The target is a phage gp6-like head-tail connector protein.

Its sequence: MTKEKLMTRVKSLLSTVPEQTLNFACDLVIEEICNYCNLLEVPDQLLNTATLMVRGLYNSTQLGTEQMQPAVKGVSRGDTSYSFASVAEQMAQLISSGDFLTDYRVQLNAFRKMRR

Our starting minibinder: MSIKEKIKFVELAIKYIKENVKEIEKKLEEIEKEGKDDEETRAEKRELKDRYIQNKKAIKKLKELLKKLKEKLKNQ

Predicted starting complex, target first:
Amino acid sequence: MTKEKLMTRVKSLLSTVPEQTLNFACDLVIEEICNYCNLLEVPDQLLNTATLMVRGLYNSTQLGTEQMQPAVKGVSRGDTSYSFASVAEQMAQLISSGDFLTDYRVQLNAFRKMRR
Amino acid sequence: MSIKEKIKFVELAIKYIKENVKEIEKKLEEIEKEGKDDEETRAEKRELKDRYIQNKKAIKKLKELLKKLKEKLKNQ
Repeated sequence: MTKEKLMTRVKSLLSTVPEQTLNFACDLVIEEICNYCNLLEVPDQLLNTATLMVRGLYNSTQLGTEQMQPAVKGVSRGDTSYSFASVAEQMAQLISSGDFLTDYRVQLNAFRKMRR
Repeated sequence: MSIKEKIKFVELAIKYIKENVKEIEKKLEEIEKEGKDDEETRAEKRELKDRYIQNKKAIKKLKELLKKLKEKLKNQ
């Protein structure tokens, strides 16, 4: 599986998400799968799983954004700026927490190799 | 997840955010070179400066996390 194949899928699935954000999320998911499965590259058979992982990673950052305080009375909603840096920070923190992989272990275990 | 793997992810995030800072700096330099002083240019400059600040704050937070992870790695 190439990153370009994954990007094609996630751009279609998450059409409102900026490409820069998807590009970074794809790198994180590919690295996580390779680390967990002890592989040099993601198998093509995991393309759909990787796509769902990117979506799950992004959606988790949106729950954190939604947990931010609602717009304060009298504050313009147009002043709320969403930046790549904030999302990228949250994605790195989520993956580093160790809980993100749990929902995908069943699918990934089928491709996990023994320690080299 | 190992501490080494966590460090890898934080370093990757810092790399991507630093690349974004470089792009913002490049755009600000181009605006200064043109020297226009109309409202559209001033608005674009304000947006770029805000994005610059947000990127720098994220890098600072991730560098602090990276320092803590590296200290944990040394103490294992």

None of these binders has been made or tested, so every structure and every effect on binding is a prediction.

We begin with I17V, and the model finds this mutant less likely to bind. Ile17, on the binder's first helix, rests against the target's Ala85 and Ala88. Valine is one carbon shorter and may not reach such small side chains, though the mutant's pose is too uncertain to tell. The starting design remains our baseline.

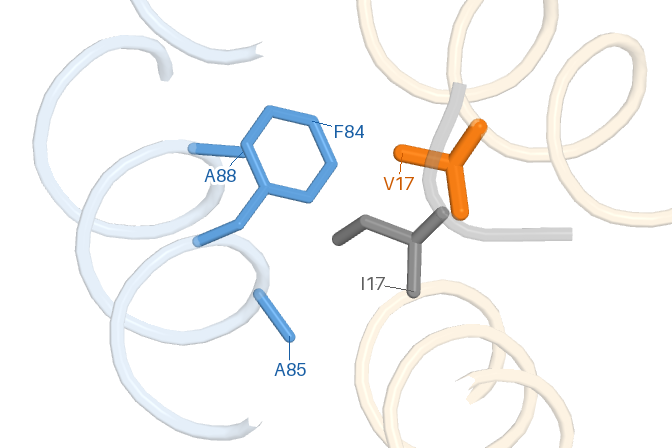
I17V beside target Phe84, Ala85 and Ala88, with the old side chain gray, the new one orange and target residues blue. Only one of the repeated predictions is pictured each time, with dashes for its possible hydrogen bonds; only those that persist from model to model count as bonds in the text.

F9R, on the same helix, makes predicted binding less likely. The binder's Phe9 lies among the target's Leu28, Glu31, Glu32 and Ile95, and with arginine no reliable pose emerges. The glutamates might welcome a positive charge, but that probably cannot replace a ring covering leucine and isoleucine. We keep Phe9.

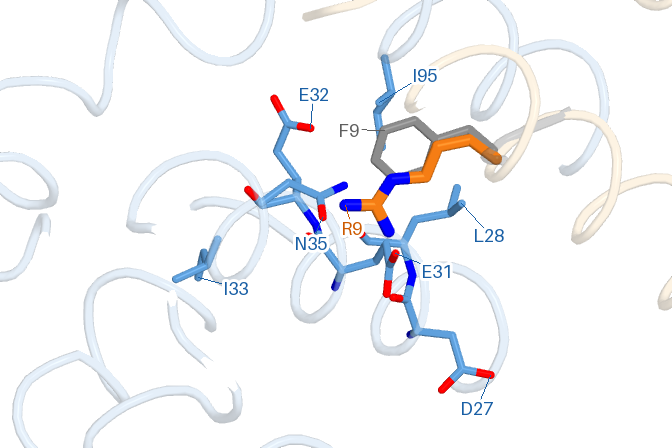
F9R laid onto the baseline pose, among target residues including Leu28, Glu31, Glu32 and Ile95.

With L12D, the modelled chance of binding falls. Leu12, in the binder's first helix, touches the target's Phe24 and Asp27. The mutant cannot be placed with confidence, plausibly because aspartate removes a greasy contact and sets one negative charge beside another. Leucine stays.

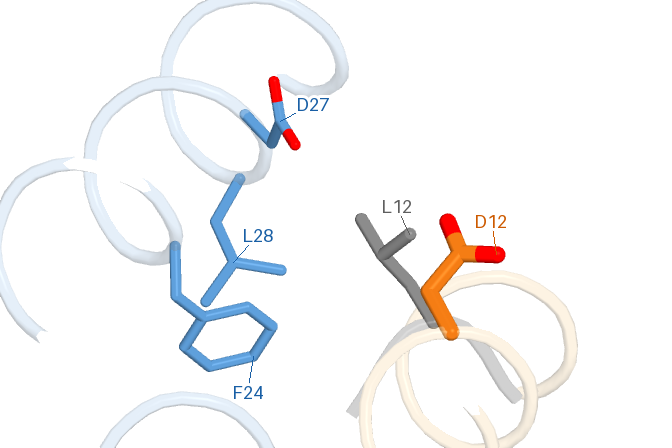
L12D superimposed on the baseline pose, with target Phe24, Asp27 and Leu28.

On the second helix, A58K gives a mutant less likely to bind, by the model. The binder's Ala58 sits against the target's Ala85, and with lysine the docking becomes uncertain. A long, charged chain may fit poorly against that small nonpolar patch, and the swap is dropped.

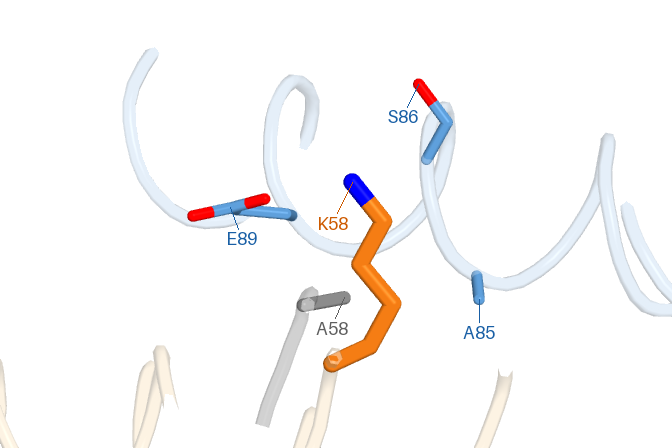
A58K with target Ala85, Ser86 and Glu89.

One turn away, N55I lowers the predicted likelihood of binding. The binder's Asn55 also meets target Ala85, while the mutant has no dependable pose. Isoleucine's branched shape may be awkward here, but the contacts don't settle the cause. The baseline stands.

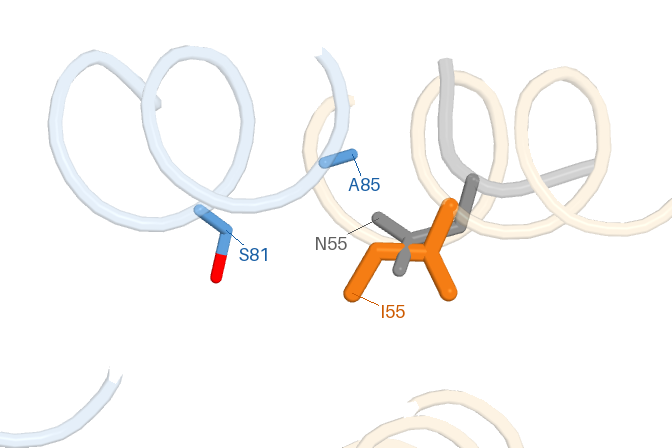
N55I near target Ser81 and Ala85.

Now take A58V, which the model rates more likely to bind. Valine keeps the contact with target Ala85 and also reaches Glu89. Elsewhere, binder Lys61 gains a salt bridge to that glutamate, binder Asn20 settles against target Gln20, and binder Met1 leaves target Ile95. Set beside the lysine result, this suggests room for a little extra nonpolar bulk. This mutant becomes the baseline.

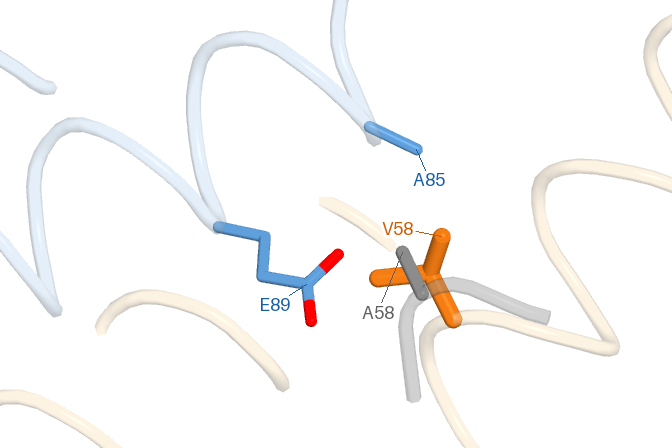
A58V with target Ala85 and Glu89.

On that background we revisit I17V, and predicted binding becomes far less likely. Here the binder's Ile17 touches target Phe84 as well as Ala85 and Ala88, and valine again leaves the pose unresolved. Isoleucine's extra carbon seems to matter on both backgrounds, and we keep it.

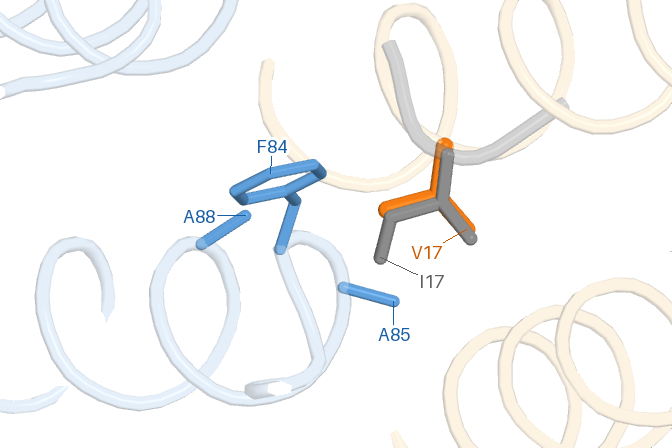
I17V in the Val58 design, with target Phe84, Ala85 and Ala88.

E5F leaves the design about as likely to bind, by the model. Early in the binder's first helix, either side chain leans on target Asn35, so the ring finds no new partner. Binder Asn20 also loses its packing against target Gln20. Glu5 stays in the baseline.

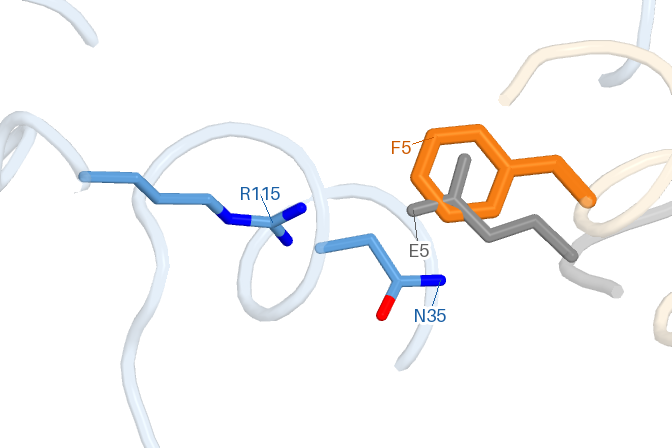
E5F near target Asn35 and Arg115.

After A13F, the model considers binding far less likely. Ala13, midway along the binder's first helix, tucks against target Phe24. With a ring in place of its methyl group there is no trustworthy pose, probably because the two proteins approach too closely to admit it. We keep alanine.

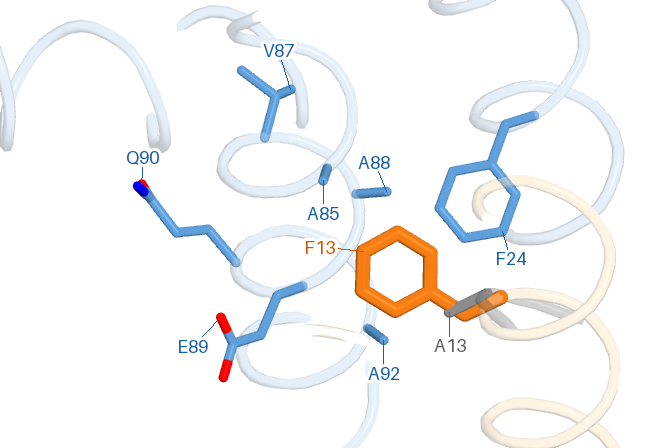
A13F laid onto the baseline pose, with target residues including Phe24, Ala85, Ala88 and Ala92.

Y16E sharply cuts the modelled chance of binding. From the binder's first helix, Tyr16 hydrogen-bonds to the target's Lys3 and Asp27 and lies against its Asn23, Phe24 and Phe84. Glutamate yields no convincing arrangement. Presumably it loses the aromatic packing and repels Asp27, so tyrosine stays.

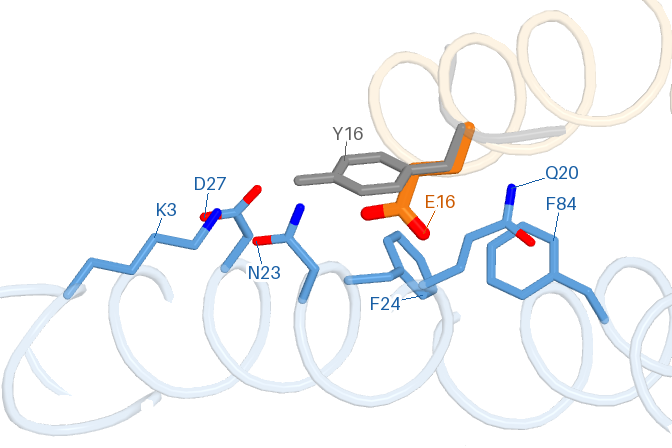
Y16E overlaid on the baseline pose, with target Lys3, Gln20, Asn23, Phe24, Asp27 and Phe84.

At the binder's N-terminus, M1Q makes binding more likely in the prediction. In the baseline, Met1 lies outside the helix and touches target Ser96, whereas glutamine makes no lasting contact with the target. A polar residue may suit an exposed chain end, but the contacts don't explain the gain. We carry Gln1 forward.

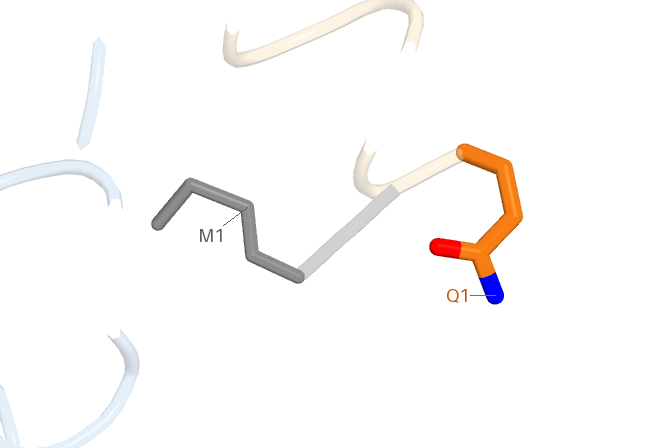
M1Q, with the old binder laid onto the new pose and no target residue near enough to draw.

The K61R mutant is more likely to bind, according to the model. On the binder's second helix, lysine both presses against target Glu89 and forms a salt bridge with it, and arginine retains only the bridge. Packing is also lost between binder Asn20 and target Gln20, and between binder Arg51 and target Ser81. Arginine's broad charged group may pair better with the carboxylate, though that is an inference. Arg61 joins the baseline.

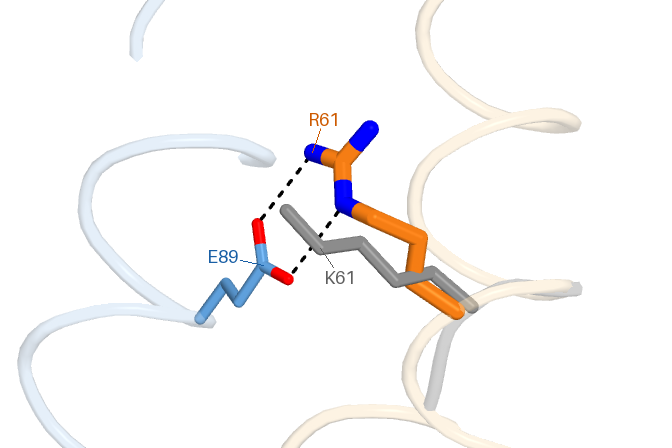
K61R opposite target Glu89.

Back on the first helix, A13Y leaves the design far less likely to bind, by the model. The contact between binder Ala13 and target Phe24 gives way to a complex with no clear pose. Tyrosine fares as phenylalanine does, which points to bulk as the problem. Alanine remains.

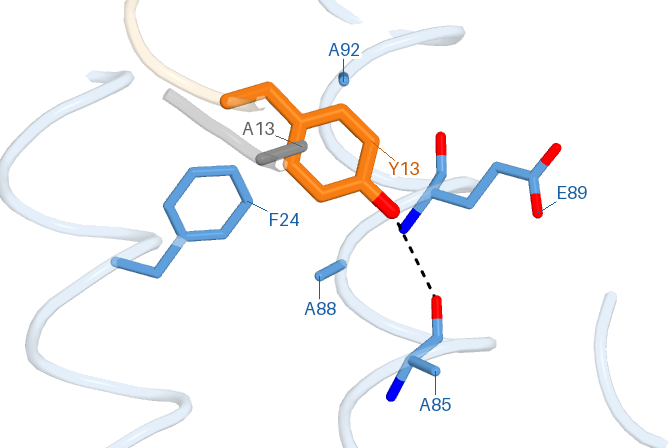
A13Y among target Phe24, Ala85, Ala88, Glu89 and Ala92.

With N20D, further along that helix, the predicted likelihood of binding rises. Aspartate preserves the hydrogen bond to target Gln20 but gives up the contact with target Phe84. Meanwhile, binder Phe9 reaches target Ala92, and binder Leu65 meets target Gln93. The gain could come from a charged hydrogen-bond acceptor or from a subtle shift in how the helices sit. This is our new baseline.

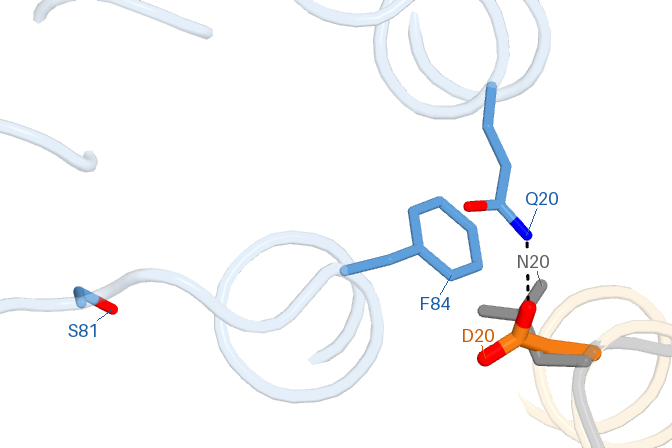
N20D with target Gln20, Ser81 and Phe84.

K26R makes essentially no difference to the modelled chance of binding. Neither lysine nor arginine at this position in the binder's first helix consistently touches the target, and the charge is unchanged. We stay with lysine.

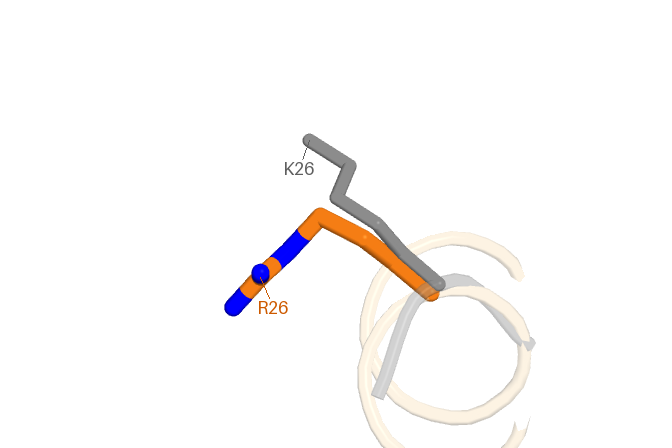
K26R, with no target residue close enough to show.

F9V produces a mutant that the model judges less likely to bind. Valine still touches the target's Leu28, Ala92 and Ile95, but loses the ring's contacts with its Glu31, Glu32 and Ser96. Binder Leu65 parts from target Gln93, and binder Glu5 no longer sits near the like charge of target Glu32. Any relief from that repulsion apparently fails to offset the smaller covered surface, and Phe9 is retained.

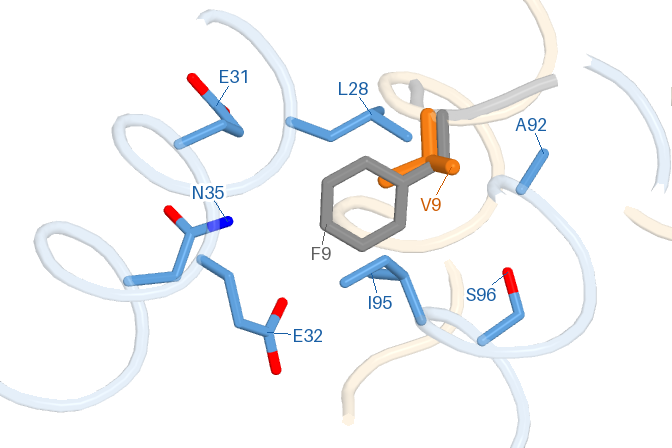
F9V among target Leu28, Glu31, Glu32, Asn35, Ala92, Ile95 and Ser96.

The best design overall therefore carries M1Q, N20D, A58V and K61R. By the model, it is far more likely to bind than the starting design, and its interface is confidently predicted.

Its sequence: QSIKEKIKFVELAIKYIKEDVKEIEKKLEEIEKEGKDDEETRAEKRELKDRYIQNKKVIKRLKELLKKLKEKLKNQ

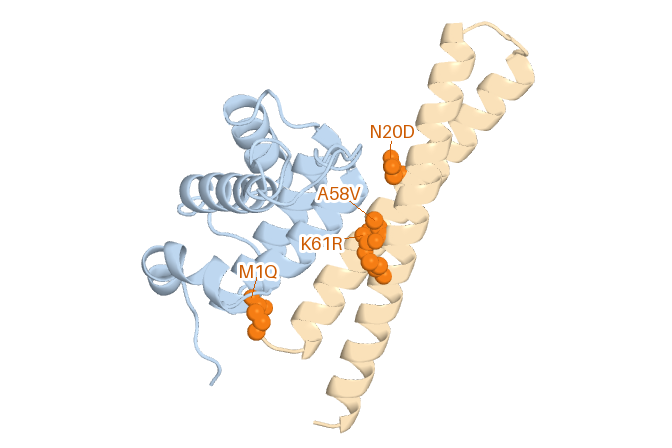
The whole final complex, with the target pale blue, the binder pale orange and side chains that differ from the start as orange spheres.

So what does this target want from a binder? The predictions favor a largely nonpolar face on the first helix, with each side chain sized to its site. Binder Phe9 spreads a broad ring over target Leu28, Ala92 and Ile95. Binder Leu12 and the small Ala13 fit against target Phe24. Binder Tyr16 combines aromatic packing with hydrogen bonds to target Lys3 and Asp27, and binder Ile17 reaches target Ala85 and Ala88.

Around that face, the model prefers aspartate at binder position 20, facing target Gln20, and glutamine over methionine at the N-terminus. On the second helix, it favors a compact valine at 58 and an arginine at 61 to pair with target Glu89.

What the predictions disfavor in the binder is aromatic bulk at 13, shrinking 9 or 17 to valine, isoleucine at 55, and the charged swaps tried at 9, 12, 16 and 58. Charge appears to serve best at the polar edges of this interface, with close nonpolar packing kept in the middle.